Substitutions in a minibinder against a phage head-tail adaptor

The target is a phage head-tail adaptor from Paracoccaceae, possibly one domain of it: MIKADFYKPTITKGDYQEDILSWAHQFSSGVKTKTVTFKDILAAQQSVSDVSLLVYCRKNPNTMAIESNWQVELAGDRYEVNGIDANPSNRAEIILYCERVTP

The starting binder is: SAERNQRVLERLFGEGAPDTPLHRRWRKRLNRIFFRYVRAMIHGKAKGASKRELERIRRRSAKEFIRALREAERELDEAERQ

Here is the predicted structure of the unmutated complex.
């Protein structure tokens, strides 16, 4: 289990009335992760550094509120939630399909 | 070829890849295909699917993924000519 912090995208007004995308912290949770890469589907070694991540969370009111385009921060990196499996084989968990955010 | 596939992946997902609407659209499409495959493998393993059945899933998904890489390659090449 590692600590993950979950952020919801929000639009706020800046001092000059401009729209500012900001990330509102919603909750922290312990999660399990698994690294996945395109080499699995292609049965080949790949050199691309971009990494996709599976994030396993317990089901509770906080994690069930997660939506696509939320971000999660864990182990010093930031990820965007691209997909959600709310009914995996382990019914006590949800699986988030995440892509690393490019700086 | 494997090298051709890797080159397209580098153009879309690599360190210096542009962040244009075209690149974002193809990254999303490829990720959707990939995550569908990953989910199918997770659920297949949980149901006790054989190695042969899992390999069939991988090969079918790989065919779809490679086809999308070829389409992305053509659109990226065309965009660079403009």
């Amino acid at each position: 289990m590692i600590k993950a912090d979950f952020y919801k995208p929000t639009i706020t007004k800046g001092d000059y009335q401009e729209d500012i995308l900001s990330w509102a912290h919603q909750f922290s949770s312990g999660v399990k992760t698994k690294t996945v890469t395109f080499k699995d589907i292609l049965a080949a070694q790949q050199s691309v550094s971009d990494v996709s991540l599976l994030v396993y969370c317990r089901k509770n009111p906080n994690t069930m509120a997660i939506e696509s385009n939320w971000q999660v921060e864990l182990a010093g990196d930031r990820y965007e939630v691209n997909g959600i499996d709310a009914n995996p084989s382990n019914r006590a968990e949800i699986i988030l399909y995440c892509e690393r955010v490019t700086p | 070829s494997a090298e051709r596939n890797q080159r397209v992946l580098e153009r879309l997902f690599g360190e210096g890849a542009p962040d244009t609407p075209l690149h974002r659209r193809w990254r999303k499409r490829l990720n959707r295909i990939f995550f569908r495959y990953v989910r199918a493998m997770i659920h297949g393993k949980a149901k006790g699917a054989s190695k042969r059945e899992l390999e069939r899933i991988r090969r079918r998904s790989a065919k779809e993924f490679i086809r999308a890489l070829r389409e992305a390659e053509r659109e990226l090449d065309e965009a660079e000519r403009q």

All structures and outcomes here are computed predictions, with none confirmed by experiment.

1. Q: Up, down or flat: how do the binder substitutions p.Leu9Tyr, p.Tyr37Trp and p.Ile66Leu together affect predicted binding? A: Sharply down, so the starting binder remains the baseline. In it, Leu9 touches target Phe38, Tyr37 meets target Asp40 and Ile41, and Ile66 rests on target Leu42. The new design has no reliable pose, leaving the cause unclear.

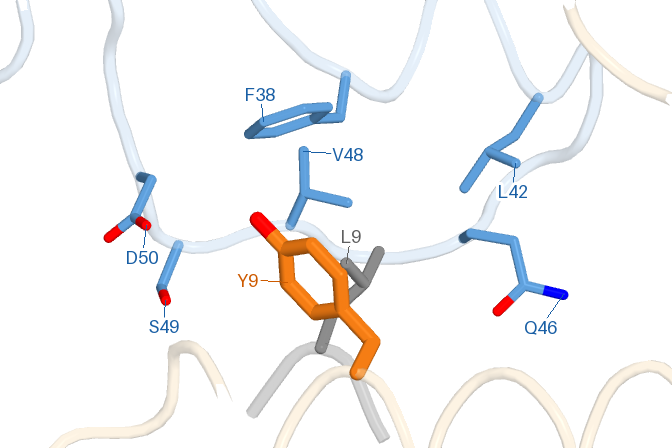
Binder p.Leu9Tyr near target Phe38, Leu42 and Val48, with the old side chain gray, the new one orange and target residues blue. Throughout, dashed lines are the polar contacts of just the one model drawn; a bond that most other predictions lack is treated as absent in the text.

2. Q: Is the p.Tyr37Met design expected to hold the target as well as before? A: Yes, about as well, and the baseline stays. On the binder's second helix, methionine keeps tyrosine's packing against target Asp40 and Ile41 but loses the hydrogen bond to the Asp40 backbone. That bond appears dispensable.

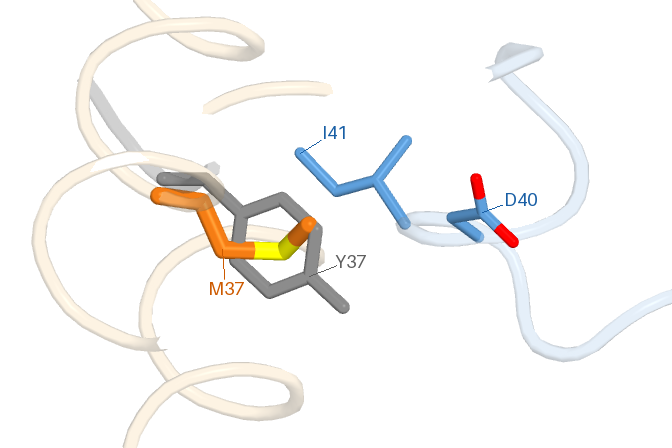
Binder p.Tyr37Met beside target Asp40 and Ile41.

3. Q: How do p.Arg39Ala and p.Ala62His affect recognition of the target? A: Predicted recognition suffers badly, and both are dropped. In the baseline, Arg39 forms a salt bridge with target Asp85, and third-helix Ala62 sits against target Ile41. Lost charge pairing or crowding by histidine could be responsible, but the design cannot be placed confidently.

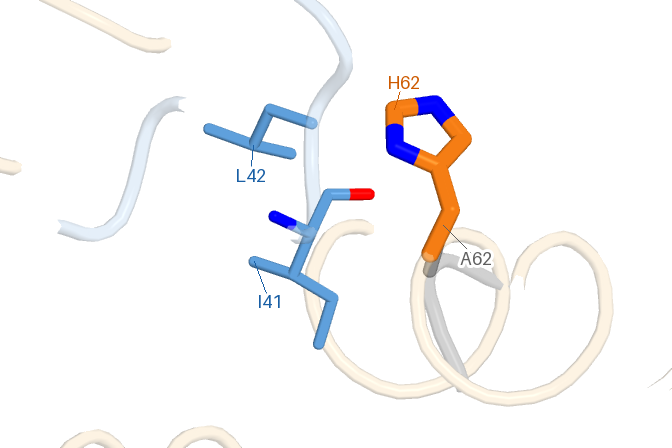
Binder p.Ala62His, overlaid on the earlier pose, with target Ile41 and Leu42.

4. Q: True or false: a design with p.Leu9Met, p.Phe13Tyr and p.Arg58Asp is predicted to bind less tightly than the baseline. A: True, far less tightly, so it is discarded. Baseline Leu9 and Phe13, on the first helix, lie against target Phe38, while Arg58 touches target Ile41 and hydrogen-bonds to its backbone. Aspartate cannot donate that bond, but without a dependable pose this is only one possible explanation.

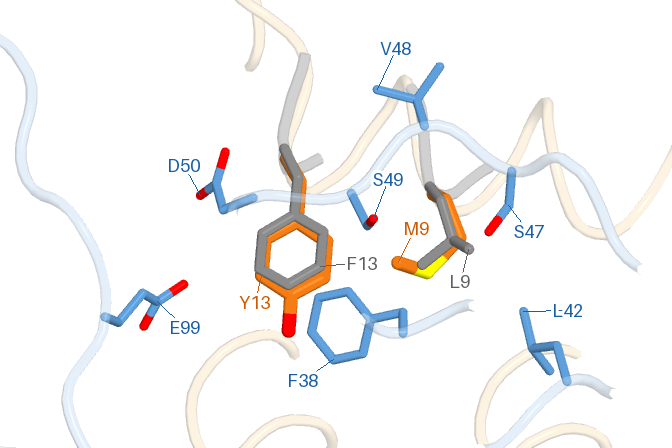
Binder p.Phe13Tyr and p.Leu9Met near target Phe38, Leu42 and Val48.

5. Q: Would swapping the baseline for the p.Asp19Gly design improve our hit? A: Yes, a large predicted improvement, making this the new baseline. Neither residue at this loop position touches the target steadily, so contacts do not explain the gain. Glycine may permit a turn that positions the helices better.

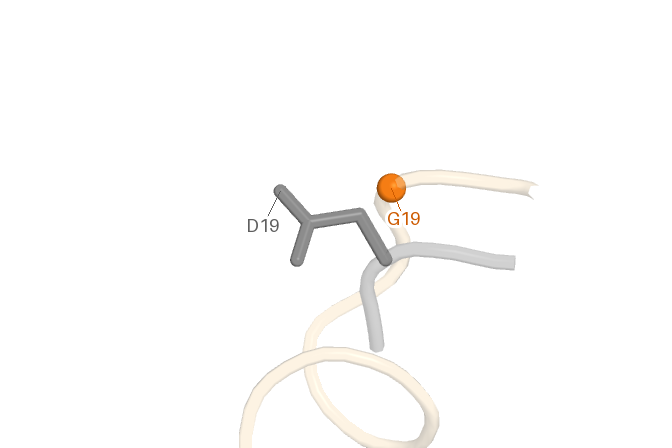
Binder p.Asp19Gly, with no target residue close enough to draw.

6. Q: p.Leu9Trp, p.Glu10Met and p.Asn31Lys: keep or toss? A: Toss; modelled binding worsens greatly. Binder position 9 trades target Phe38 for Val48, which Met10 also meets more fully than Glu10 does. Lys31 forms a salt bridge with target Glu99 but gives up asparagine's hydrogen bonds to target Ser52 and Glu99. Binder Arg39 and Arg58 also lose packing against target Tyr97 and Ile41, respectively. The gains apparently cannot offset the losses.

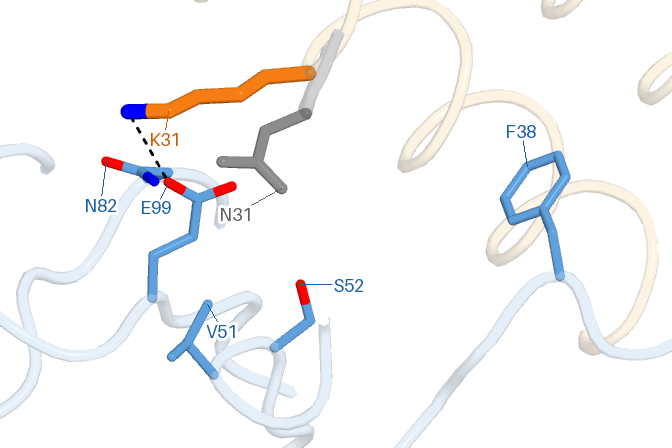
Binder p.Asn31Lys near target Phe38, Ser52 and Glu99.

7. Q: Up, down or flat: where does p.Ile66Leu alone send predicted binding? A: Far down, so isoleucine stays. Either side chain touches target Leu42, but binder Ile42 and Ala46 now lose contact with target Pro88. Different branching on the third helix may shift how the second helix sits.

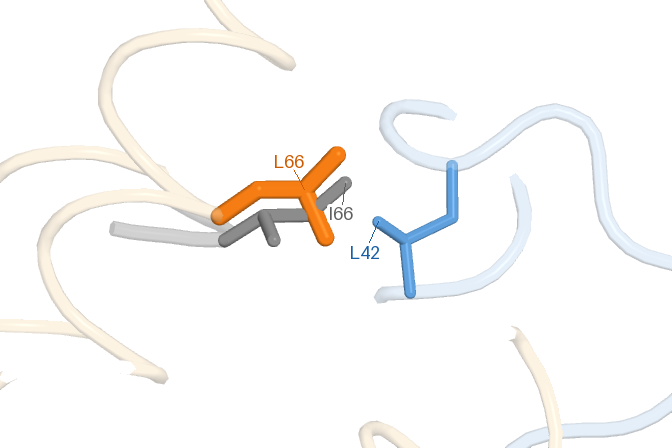
Binder p.Ile66Leu beside target Leu42.

8. Q: Does the p.Asn31Leu design still hold the target as well in the model? A: Yes, and even better, so it becomes the baseline. This second-helix position loses its hydrogen bonds to target Ser52 and Glu99, still rests against Glu99, and now reaches target Phe38. Covering that aromatic ring seems worth more than the polar bonds.

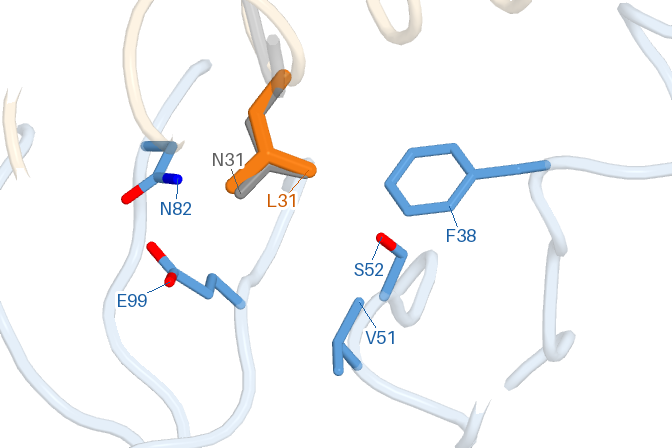
Binder p.Asn31Leu near target Phe38, Ser52 and Glu99.

9. Q: What does p.Ala2Glu do to recognition of the target? A: Predicted recognition looks essentially the same, and the baseline is unchanged. Binder Ala2 has no steady partner, whereas glutamate touches target Ala44 and hydrogen-bonds to the backbone of target Gln45. Contacts so near the chain's end may be too mobile to matter.

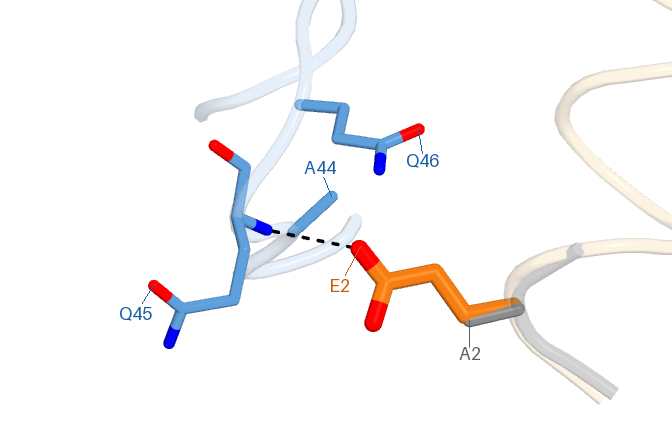
Binder p.Ala2Glu beside target Ala44, Gln45 and Gln46.

10. Q: True or false: p.Gln6Leu with p.Ser61Gln weakens computed binding. A: True, severely, and neither is kept. Baseline Gln6 hydrogen-bonds to the backbone of target Ser47, which a leucine side chain cannot do. Binder Ser61 lies against target Ile41, where glutamine may be too large. No trustworthy pose emerges to distinguish these possibilities.

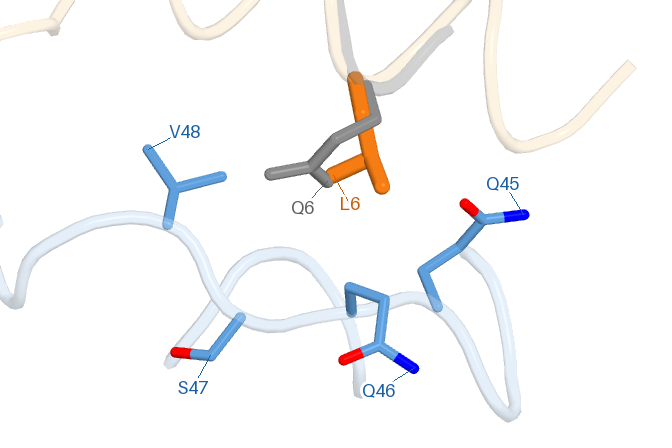
Binder p.Gln6Leu, overlaid on the earlier pose, with target Gln45, Gln46, Ser47 and Val48.

11. Q: Would adopting p.Lys47Arg and p.Arg59Lys improve our hit? A: Yes, a predicted improvement, and both join the baseline. These positions keep their positive charge and have no steady target contact before or after. Elsewhere, binder Glu10 and Phe13 replace Leu9 against target Val48. The effect seems indirect and cannot be assigned to either substitution alone.

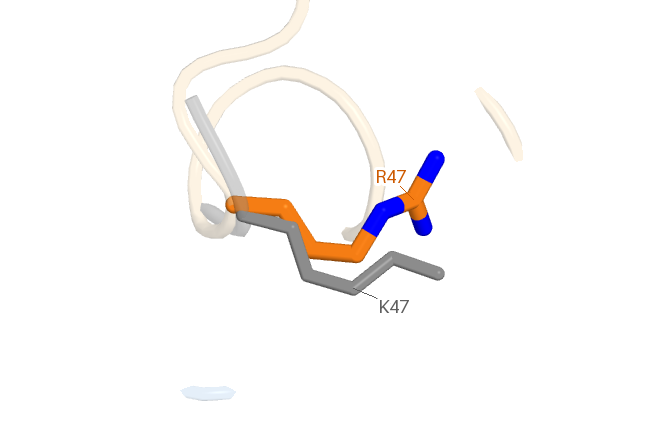
Binder p.Lys47Arg, with no target residue near enough to show.

12. Q: p.Glu10Ile and p.Phe34Arg: keep or toss? A: Toss; expected binding is far worse, with no convincing placement on the target. Baseline Glu10 touches target Val48, while Phe34 nestles among target Val36, Thr37, Phe38 and Ile41. Putting a charge into that largely nonpolar patch is plausibly costly, although Ile10 may contribute.

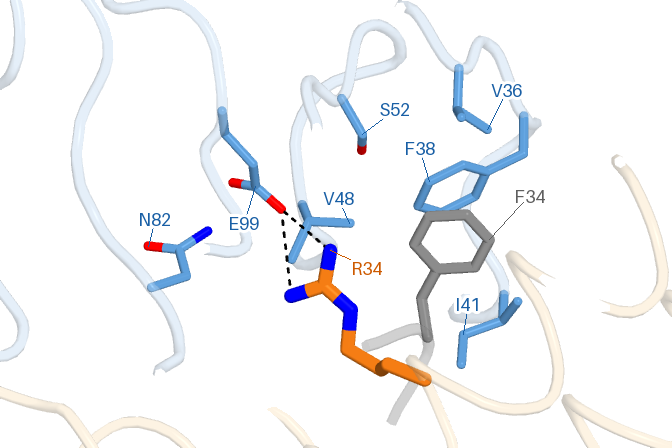
Binder p.Phe34Arg near target Val36, Phe38 and Ile41.

13. Q: Up, down or flat: how does predicted binding respond to p.Leu31Asn and p.Ser61Tyr? A: Steeply down, so the baseline stands. Asn31 regains a hydrogen bond to target Glu99 but loses leucine's packing there and against target Phe38. Tyr61, like serine, touches target Ile41, while binder Arg39 leaves target Tyr97. Undoing design 8 probably explains part of the drop, and tyrosine's bulk may add to it.

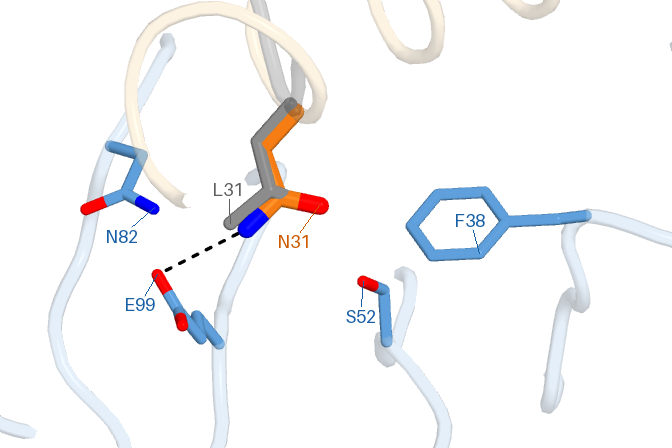
Binder p.Leu31Asn near target Phe38, Ser52, Asn82 and Glu99.

14. Q: With p.Phe13Tyr, p.Tyr37Phe and p.Glu80Asp, is the binder predicted to hold on as well as before? A: Yes, and even better; all three enter the baseline. Position 13 still meets target Phe38, Val48 and Val51, position 37 still meets target Asp40 and Ile41, and position 80 still lacks a steady partner. Binder Lys45 now approaches the like-charged target Lys34. These contacts offer no clear reason for the gain.

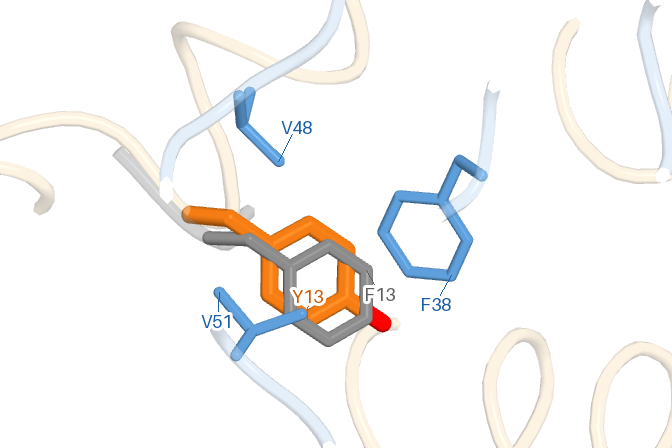
Binder p.Phe13Tyr beside target Phe38, Val48 and Val51.

15. Q: How well does the binder recognise the target after p.His43Leu? A: Modelled recognition suffers greatly, so histidine stays. Baseline His43 hydrogen-bonds to target Asp85 and leans on target Pro88. The leucine design yields no reliable pose, perhaps because its nonpolar side chain cannot bond to the carboxylate.

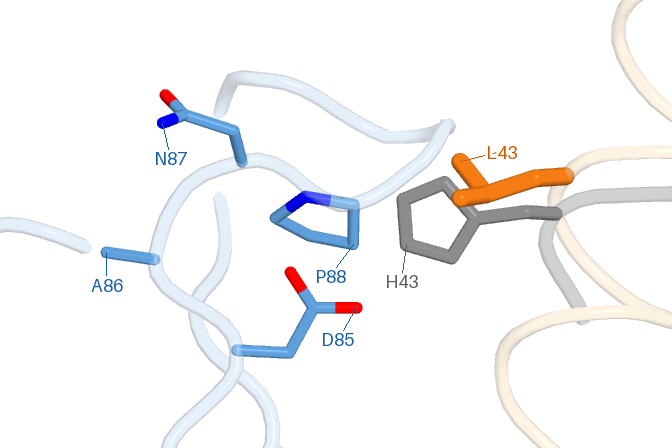
Binder p.His43Leu near target Asp85, Ala86, Asn87 and Pro88.

16. Q: True or false: the p.Ile42Met design is expected to bind less tightly than the baseline. A: True, much less tightly, and it is set aside. Binder Ile42 touches target Pro88 and Ile95; methionine keeps Ile95 but exchanges Pro88 for target Leu54 and Tyr97. Binder Ala46 also loses Pro88, and binder Arg27 loses its salt bridge to target Glu99. The longer side chain may unseat the second helix.

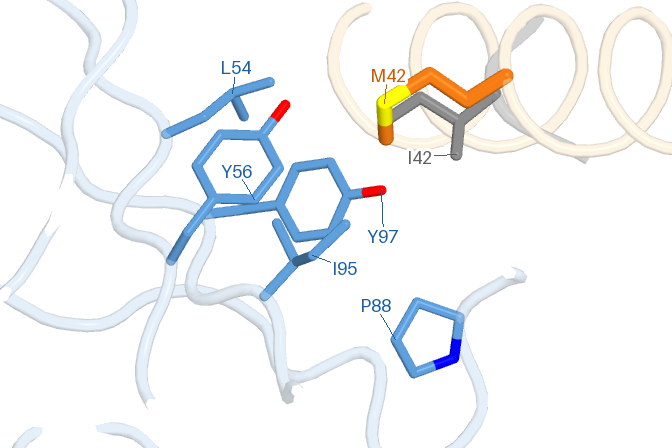
Binder p.Ile42Met among target Leu54, Tyr56, Pro88, Ile95 and Tyr97.

17. Q: Would replacing the baseline with the p.Arg39Phe design improve our hit? A: No, it is a large predicted setback, and arginine stays. Phenylalanine preserves packing against target Asp85 and Tyr97 but loses the salt bridge to Asp85, suggesting that the charge matters. Elsewhere, binder Leu9 replaces Tyr13 against target Val48, and binder Phe35 loses target Cys98.

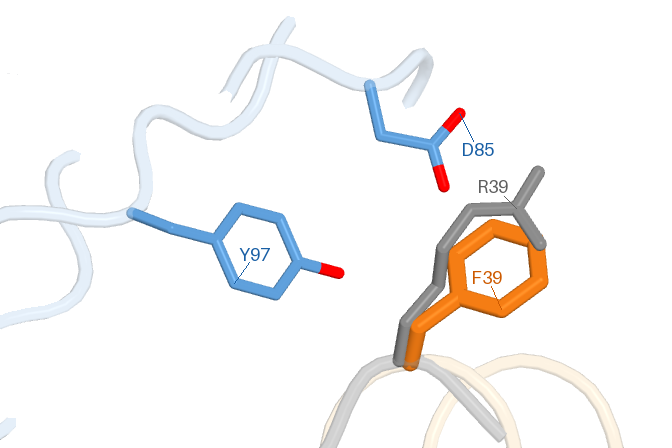
Binder p.Arg39Phe beside target Asp85 and Tyr97.

Design 14 is the best overall, with a confidently modelled interface and far better predicted binding than the start. It carries p.Phe13Tyr, p.Asp19Gly, p.Asn31Leu, p.Tyr37Phe, p.Lys47Arg, p.Arg59Lys and p.Glu80Asp.

Its sequence is: SAERNQRVLERLYGEGAPGTPLHRRWRKRLLRIFFRFVRAMIHGKARGASKRELERIRKRSAKEFIRALREAERELDEADRQ

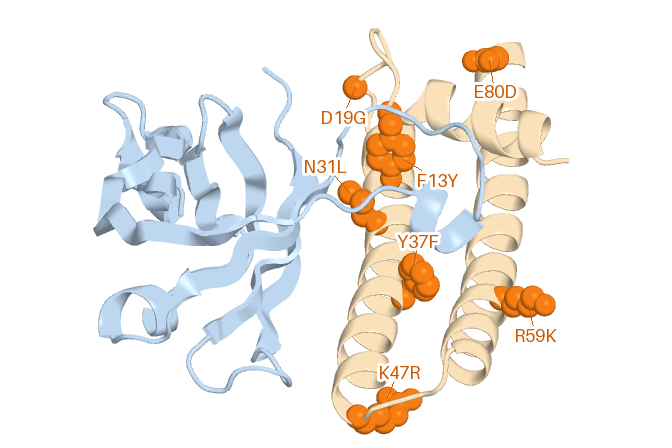
The final complex, with the target pale blue, the binder pale orange and side chains that differ from the start as orange spheres.

The predictions favor a binder that covers target Phe38, Ile41 and Leu42 with nonpolar or aromatic side chains, here Leu9, Tyr13, Leu31, Phe34, Phe37, Phe65 and Ile66. Binder Phe35 and Val38 extend that cover onto the strands around target Tyr97. Near target Asp85 and Pro88, they favor a positive charge at binder position 39, isoleucine at 42 and a hydrogen-bonding histidine at 43. Away from the interface, they favor glycine at loop position 19.

They disfavor nonpolar replacements for binder Arg39 or His43, and even conservative changes at Ile42 and Ile66. Charge at binder position 34, an acid at 58 and bulk at 61 or 62 also look risky, though that evidence comes only from combined substitutions.